# Mutations in a minibinder against the toxin RelE

The target is the addiction module toxin RelE.

Target sequence: MYTVDYTRQALKTHSKLPRNIALQIREKMADITEDPYAQHGNVTKLQNRAGYGLRVGDWRVIYNIDRGKTIIIVIKIGTRGEVYR

Starting binder sequence: DKNERYVVILKGTNYSLTLVIEPNLLTVFVKSKKEPTDEEYEEIVKIAKAIAKLLGKKKLLIAFTYEDLDNQ

Here is the predicted structure of the unmutated complex.
């Protein structure tokens, strides 16, 4: 089973999200940790960088998968314009 | 049932667990001063899975957060 590591920046942003958005992100991350390489709705592999983008409303969660440590690293959370800068 | 959310904090020597119990999801936030050892990681996962099973939760998320020791 995979676990999640939040970067300090990502954790800080997560703590400030609207409660319903934060819960939706956590529910989707729970699904992803059960089978990270399955197809998940609202997840795309990033094209010009390592990692994946999860979409929840106007919010994006940038994460990567470390198979060796069986962890998912949530790199940052932000709106669409913010996370791709 | 109501849309209730419960928070339980379990403090240990090397790490603490914050359990956020929601209708269909158990989230376990792990606070530790250092990256857990492989044994600690396995123990935490085992405990989190057991609690999710006992509470009948369909989804489980284990999320690691690190405390800053300089803030003591």
């Amino acid at each position: 089973m995979y676990t999640v590591d939040y970067t300090r920046q990502a954790l800080k942003t997560h703590s400030k999200l609207p409660r319903n958005i934060a819960l939706q992100i956590r529910e989707k991350m729970a699904d992803i940790t059960e089978d990270p390489y399955a197809q998940h709705g609202n997840v795309t592999k990033l094209q010009n960088r390592a990692g994946y983008g999860l979409r929840v409303g106007d919010w994006r969660v940038i994460y990567n998968i470390d198979r060796g440590k069986t962890i998912i690293i949530v790199i940052k959370i932000g709106t669409r314009g913010e996370v791709y800068r | 049932d109501k849309n209730e959310r419960y928070v339980v904090i379990l403090k240990g020597t090397n790490y603490s667990l914050t359990l956020v119990i929601e209708p269909n999801l158990l989230t376990v936030f792990v606070k530790s001063k250092k990256e857990p050892t492989d044994e600690e990681y396995e123990e935490i996962v085992k405990i989190a899975k057991a609690i999710a099973k006992l509470l009948g939760k369909k989804k489980l998320l284990i999320a690691f957060t690190y405390e800053d020791l300089d803030n003591q």

All structures and binding outcomes here are computed predictions, not measurements.

## A to V at position 63

Binder residue A63, on strand 4, rests against the target's Y6. The valine substitution sharply reduces predicted affinity, so the starting design stays the baseline. The mutant cannot be placed reliably on the target, so no contacts explain the loss. A branched side chain may be hard to fit in this particular background.

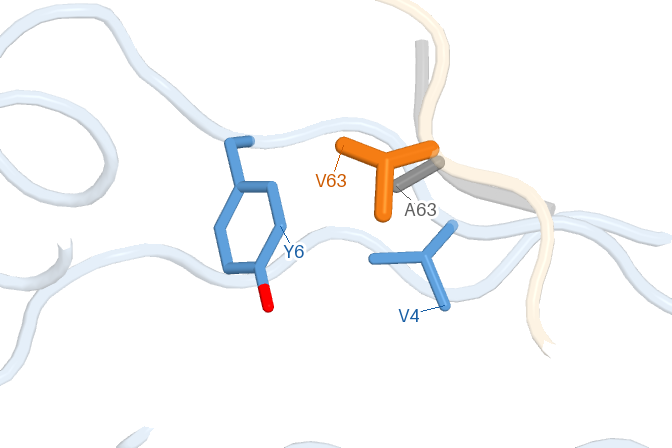
A to V at position 63, overlaid on the baseline pose near target V4 and Y6, with the old side chain gray, the new one orange and target residues blue. Each close-up shows one of several predicted models, with close polar atoms joined by dashes; the text goes by what most predictions agree on, which may be fewer bonds.

## E to W at position 22

E22, on binder strand 2, forms a salt bridge with target R26. The calculations indicate that tryptophan strongly disfavors complex formation, and it is dropped. No dependable binding mode emerges. Tryptophan cannot make the salt bridge, but the trouble could well be its bulk beside the target helix.

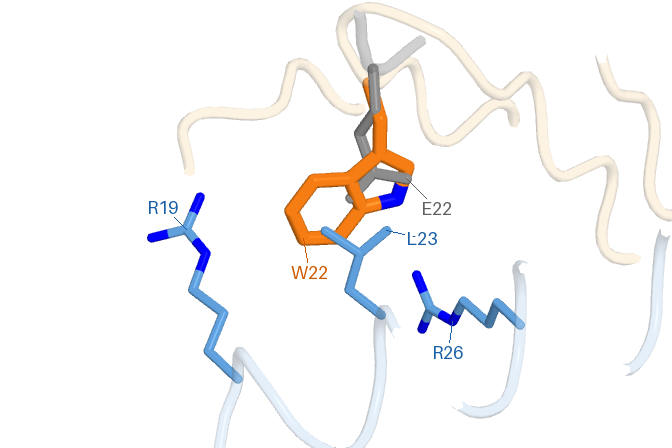
E to W at position 22, with target R19, L23 and R26.

## K to E at position 59

K59, on binder strand 4, pairs with target D31. With glutamate, the binder's predicted hold loosens greatly, and the baseline stands. The modelled complex is too uncertain to read, but the charge reversal probably turns attraction to D31 into repulsion.

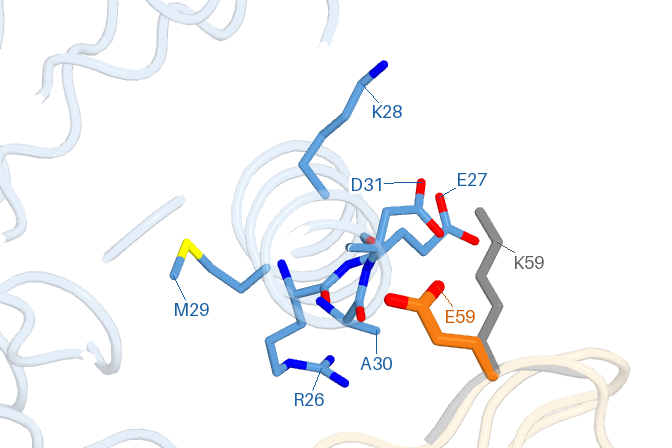
K to E at position 59, overlaid on the baseline pose beside target R26 through D31.

## T to K at position 13 and L to V at position 25

Binder loop residue T13 has no lasting target contact, while L25, on strand 3, lies against target R26 and E27. Together the substitutions are about neutral for predicted affinity and are not kept.

K13 stays off the target, V25 reaches only E27, and binder T27 loses its hydrogen bond to R26. New packing by binder E22 on target L23 and binder K59 on target D31 may compensate.

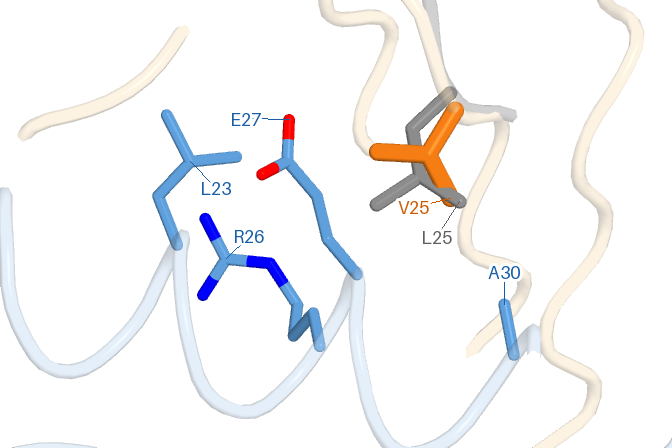
L to V at position 25, with target L23, R26, E27 and A30.

## I to S at position 62

I62, on binder strand 4, touches target M1 and T3, and its backbone hydrogen-bonds to that of V4. The calculations indicate that serine is roughly neutral toward complex formation, so I62 stays.

The side-chain packing disappears, as does binder L60's contact with M1, but the backbone bond survives and binder D70 gains a salt bridge with target R8. Strand pairing may matter more here than the side chain.

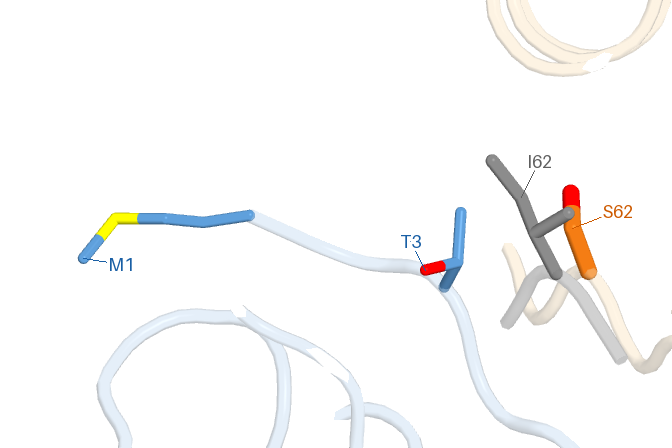
I to S at position 62, with target M1 and T3.

## F to S at position 29 and K to Y at position 58

F29, on binder strand 3, leans on target R26, and loop residue K58 only grazes target E34. With both mutations, the predicted hold loosens, and neither is kept.

Neither new residue makes a stable contact. Binder T27 loses its hydrogen bond to R26, and binder I62 leaves target M1. Removing the aromatic ring from R26 seems the likelier cause, though the mutations are not tested separately.

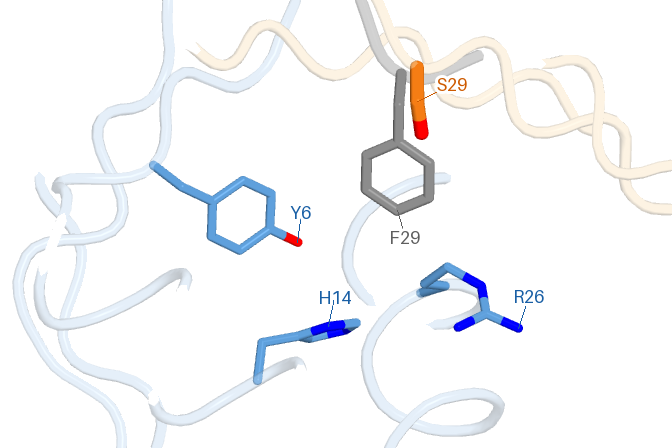
F to S at position 29, with target Y6, H14 and R26.

## E to L at position 22

This mutant puts leucine in place of binder E22, the salt-bridge partner of target R26. The substitution is essentially neutral for predicted affinity, and the baseline keeps E22.

L22 settles against target L23, and binder T27 loses its bond to R26. Elsewhere, binder R5 leaves target R19, binder E35 pairs with target K69, and binder Y41 engages target D5 and I71. The R26 salt bridge thus looks replaceable, suggesting that tryptophan's problem is size or shape.

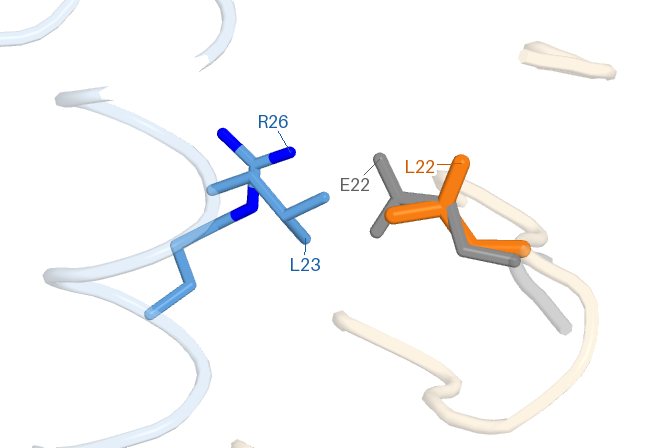
E to L at position 22, with target L23 and R26.

## R to Q at position 5

Binder loop residue R5 sits against target R19, another positive side chain. The calculations indicate that glutamine favors complex formation, and this mutant becomes the baseline.

Q5 has no consistent target contact here. Binder E35 gains a salt bridge with target K69, while target D5 gains a hydrogen bond from binder Y41 and packing from binder F64. Relief of charge repulsion is the likely benefit.

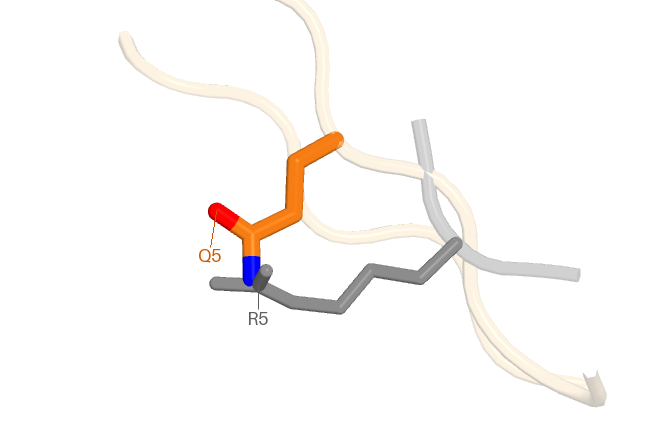
R to Q at position 5, with the old binder overlaid on the new pose and no target residue near enough to draw.

## Y to R at position 41

Y41, on binder helix 1, now hydrogen-bonds to target D5. With arginine, the predicted hold tightens, and the mutation joins Q5 in the baseline.

R41 forms a salt bridge with D5. A charged partner probably suits this aspartate better than a hydroxyl, enough to outweigh lost packing by binder L61 on target V4 and binder F64 on D5.

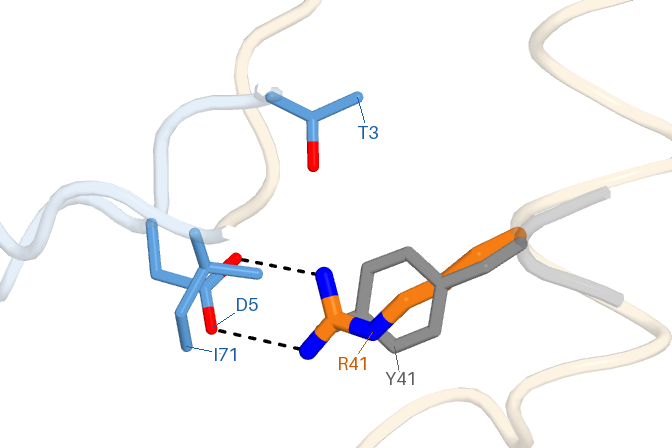
Y to R at position 41, with target T3, D5 and I71.

## K to Y at position 31

K31, on binder strand 3, makes no persistent target contact. The tyrosine substitution leaves predicted affinity about the same and is not adopted. Y31 reaches target L11, but this added hydrophobic contact may be too peripheral to matter.

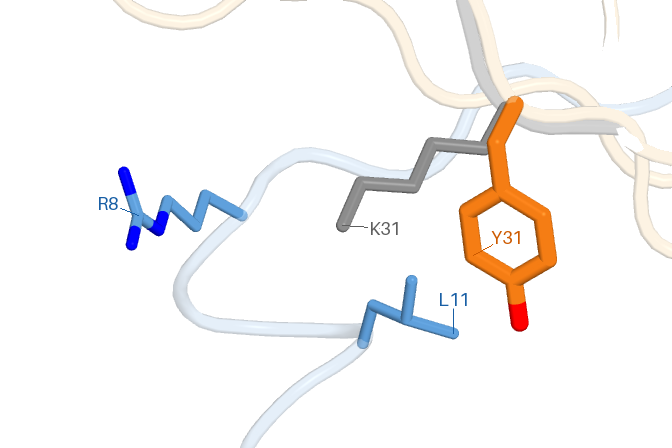
K to Y at position 31, with target R8 and L11.

## L to P at position 25 and A to L at position 63

Binder L25 touches target R26 and E27, and binder A63 touches target Y6. The calculations indicate that the pair disfavors complex formation, so the baseline stands.

P25 adds target A30 to its contacts and L63 adds target V4, with some new packing elsewhere. However, binder E22 loses its salt bridge to R26, and binder F29 loses target L11 and R26. Proline, lacking an amide hydrogen, may distort strand 3, or leucine may crowd the interface. Their effects cannot be separated.

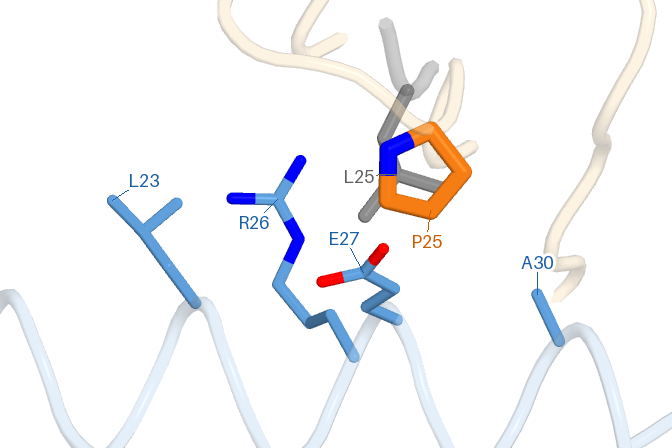
L to P at position 25, with target L23, R26, E27 and A30.

## N to K at position 14 and A to V at position 63

Binder loop residue N14 has no regular target contact, and A63 still rests on target Y6. With these mutations, the predicted hold tightens, and both enter the baseline.

K14 stays off the target, V63 keeps the Y6 contact, and binder L69 now meets Y6 too. Valine may fill this space more snugly, yet alone it fares far worse in the starting design. The difference could come from Q5, R41 or K14, so neither new mutation gets sole credit.

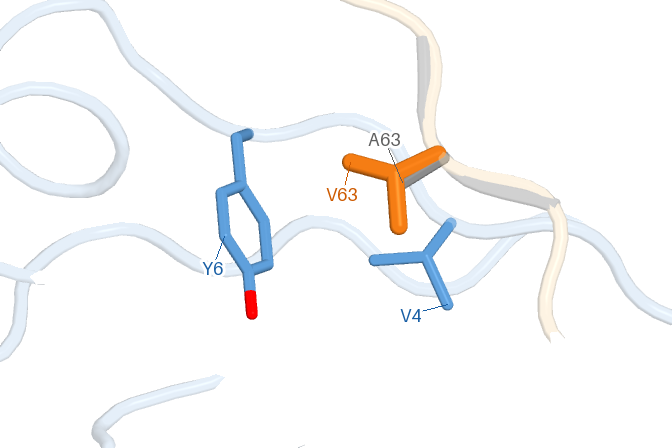
A to V at position 63, with target V4 and Y6.

## L to E at position 25

Binder L25 lies across target R26 and E27. The glutamate substitution reduces predicted affinity and is discarded. E25 no longer rests on R26 and brings its negative charge close to E27. Since the V25 mutant tolerates losing the R26 contact, repulsion is the likelier explanation.

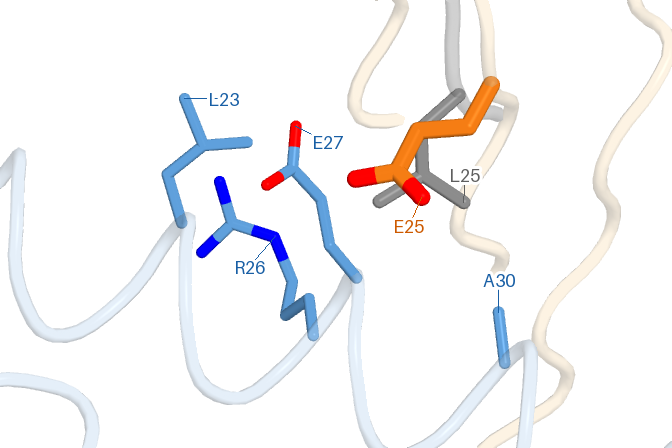
L to E at position 25, with target L23, R26, E27 and A30.

## Y to F at position 15

Y15 sits in a binder loop with no sustained target contact. The calculations indicate that phenylalanine is about neutral toward complex formation, and Y15 stays. F15 is likewise uninvolved, so the hydroxyl probably matters little. Binder L69 slips off target Y6 at no evident cost.

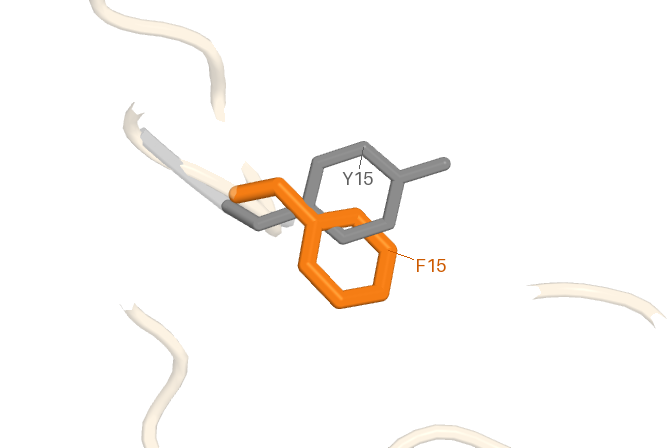
Y to F at position 15, with no target residue near enough to draw.

## L to Y at position 61

L61, on binder strand 4, nestles against target helix residues R26, M29 and A30. With tyrosine, the predicted hold is essentially unchanged, and leucine stays.

Y61 keeps those contacts, adds target V4, Y6 and T33, and hydrogen-bonds to Y6. Meanwhile binder F29, I62 and L69 lose contact with target R26, T3 and Y6, respectively. The larger ring seems to gain at the expense of other residues.

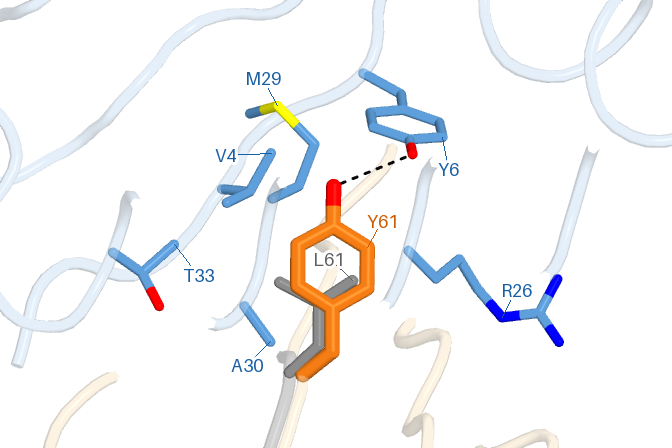
L to Y at position 61, with target V4, Y6, R26, M29, A30 and T33.

## T to G at position 65

T65, on binder strand 4, contacts target L11. The glycine substitution is roughly neutral for predicted affinity and is not carried forward. G65 only brushes target Y6 and L11, and binder L69 leaves Y6. The threonine side chain apparently contributes little.

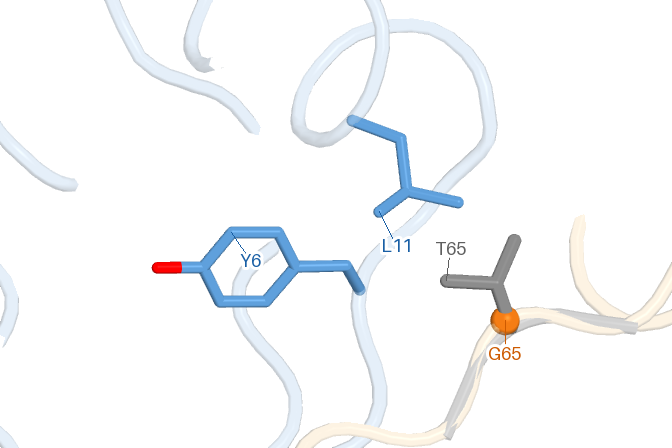
T to G at position 65, with target Y6 and L11.

## L to Y at position 69

Binder loop residue L69 lies along target D5, Y6 and T7. The calculations indicate that tyrosine makes little difference to complex formation, so L69 remains. Y69 rests on target R8 instead, perhaps exchanging one modest contact patch for another.

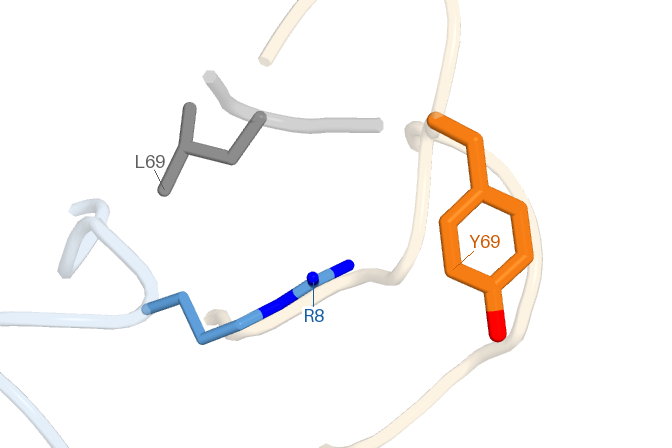
L to Y at position 69 near target R8, with the old binder overlaid on the new pose.

## R to E at position 41

Binder R41 makes the salt bridge to target D5. With glutamate, the predicted hold loosens, and arginine stays.

E41 hydrogen-bonds to target T3 instead, and binder L69 loses target Y6 and T7. Together with the tyrosine comparison, this suggests that D5 prefers a positive partner.

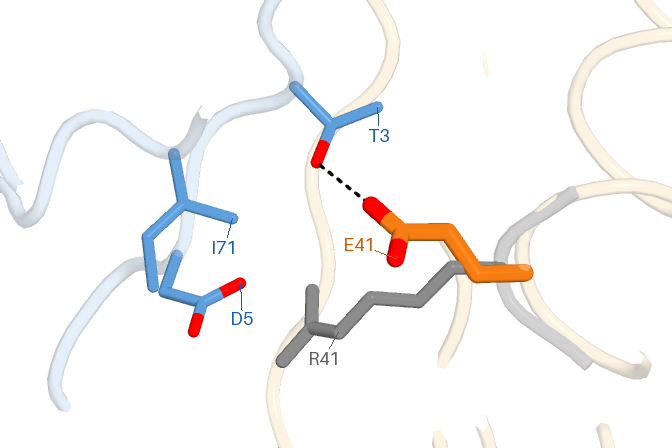
R to E at position 41, with target T3, D5 and I71.

## The resulting design and what RelE wants

The best design carries R to Q at position 5, N to K at position 14, Y to R at position 41 and A to V at position 63. Its predicted binding is far better than the starting design's, and its interface is modelled with confidence.

Final sequence: DKNEQYVVILKGTKYSLTLVIEPNLLTVFVKSKKEPTDEEREEIVKIAKAIAKLLGKKKLLIVFTYEDLDNQ

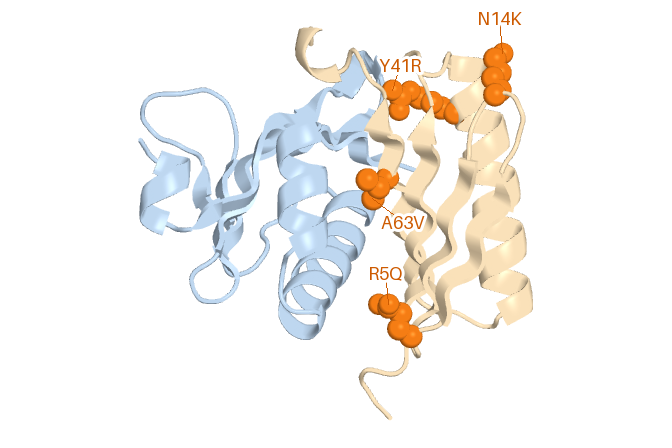
The final complex, with the target pale blue, the binder pale orange and side chains that differ from the start as orange spheres.

The predictions favor a binder that pairs strand 4 with target V4 and Y6 through the backbones of I62 and F64. Side chains at positions 62 and 65 can shrink with little effect, while position 61 accepts leucine or tyrosine against the target helix. Position 63 appears to suit a small hydrophobic residue, with valine favored only alongside the other final mutations.

Charge gives the clearest predicted preferences: a positive residue at binder position 41 for target D5, lysine at 59 for target D31, and a neutral residue at 5, where the final glutamine touches target R19. Around target R26 and E27, the models favor keeping binder F29 aromatic and position 25 leucine-like, with glutamate or leucine at 22.

The predictions argue against glutamate at binder positions 25, 41 and 59 and tryptophan at 22. Proline at 25, serine at 29 and leucine at 63 are also suspect, though each appears only in a double mutant. Tyrosine at 31, 61 or 69 makes new contacts but brings no predicted gain.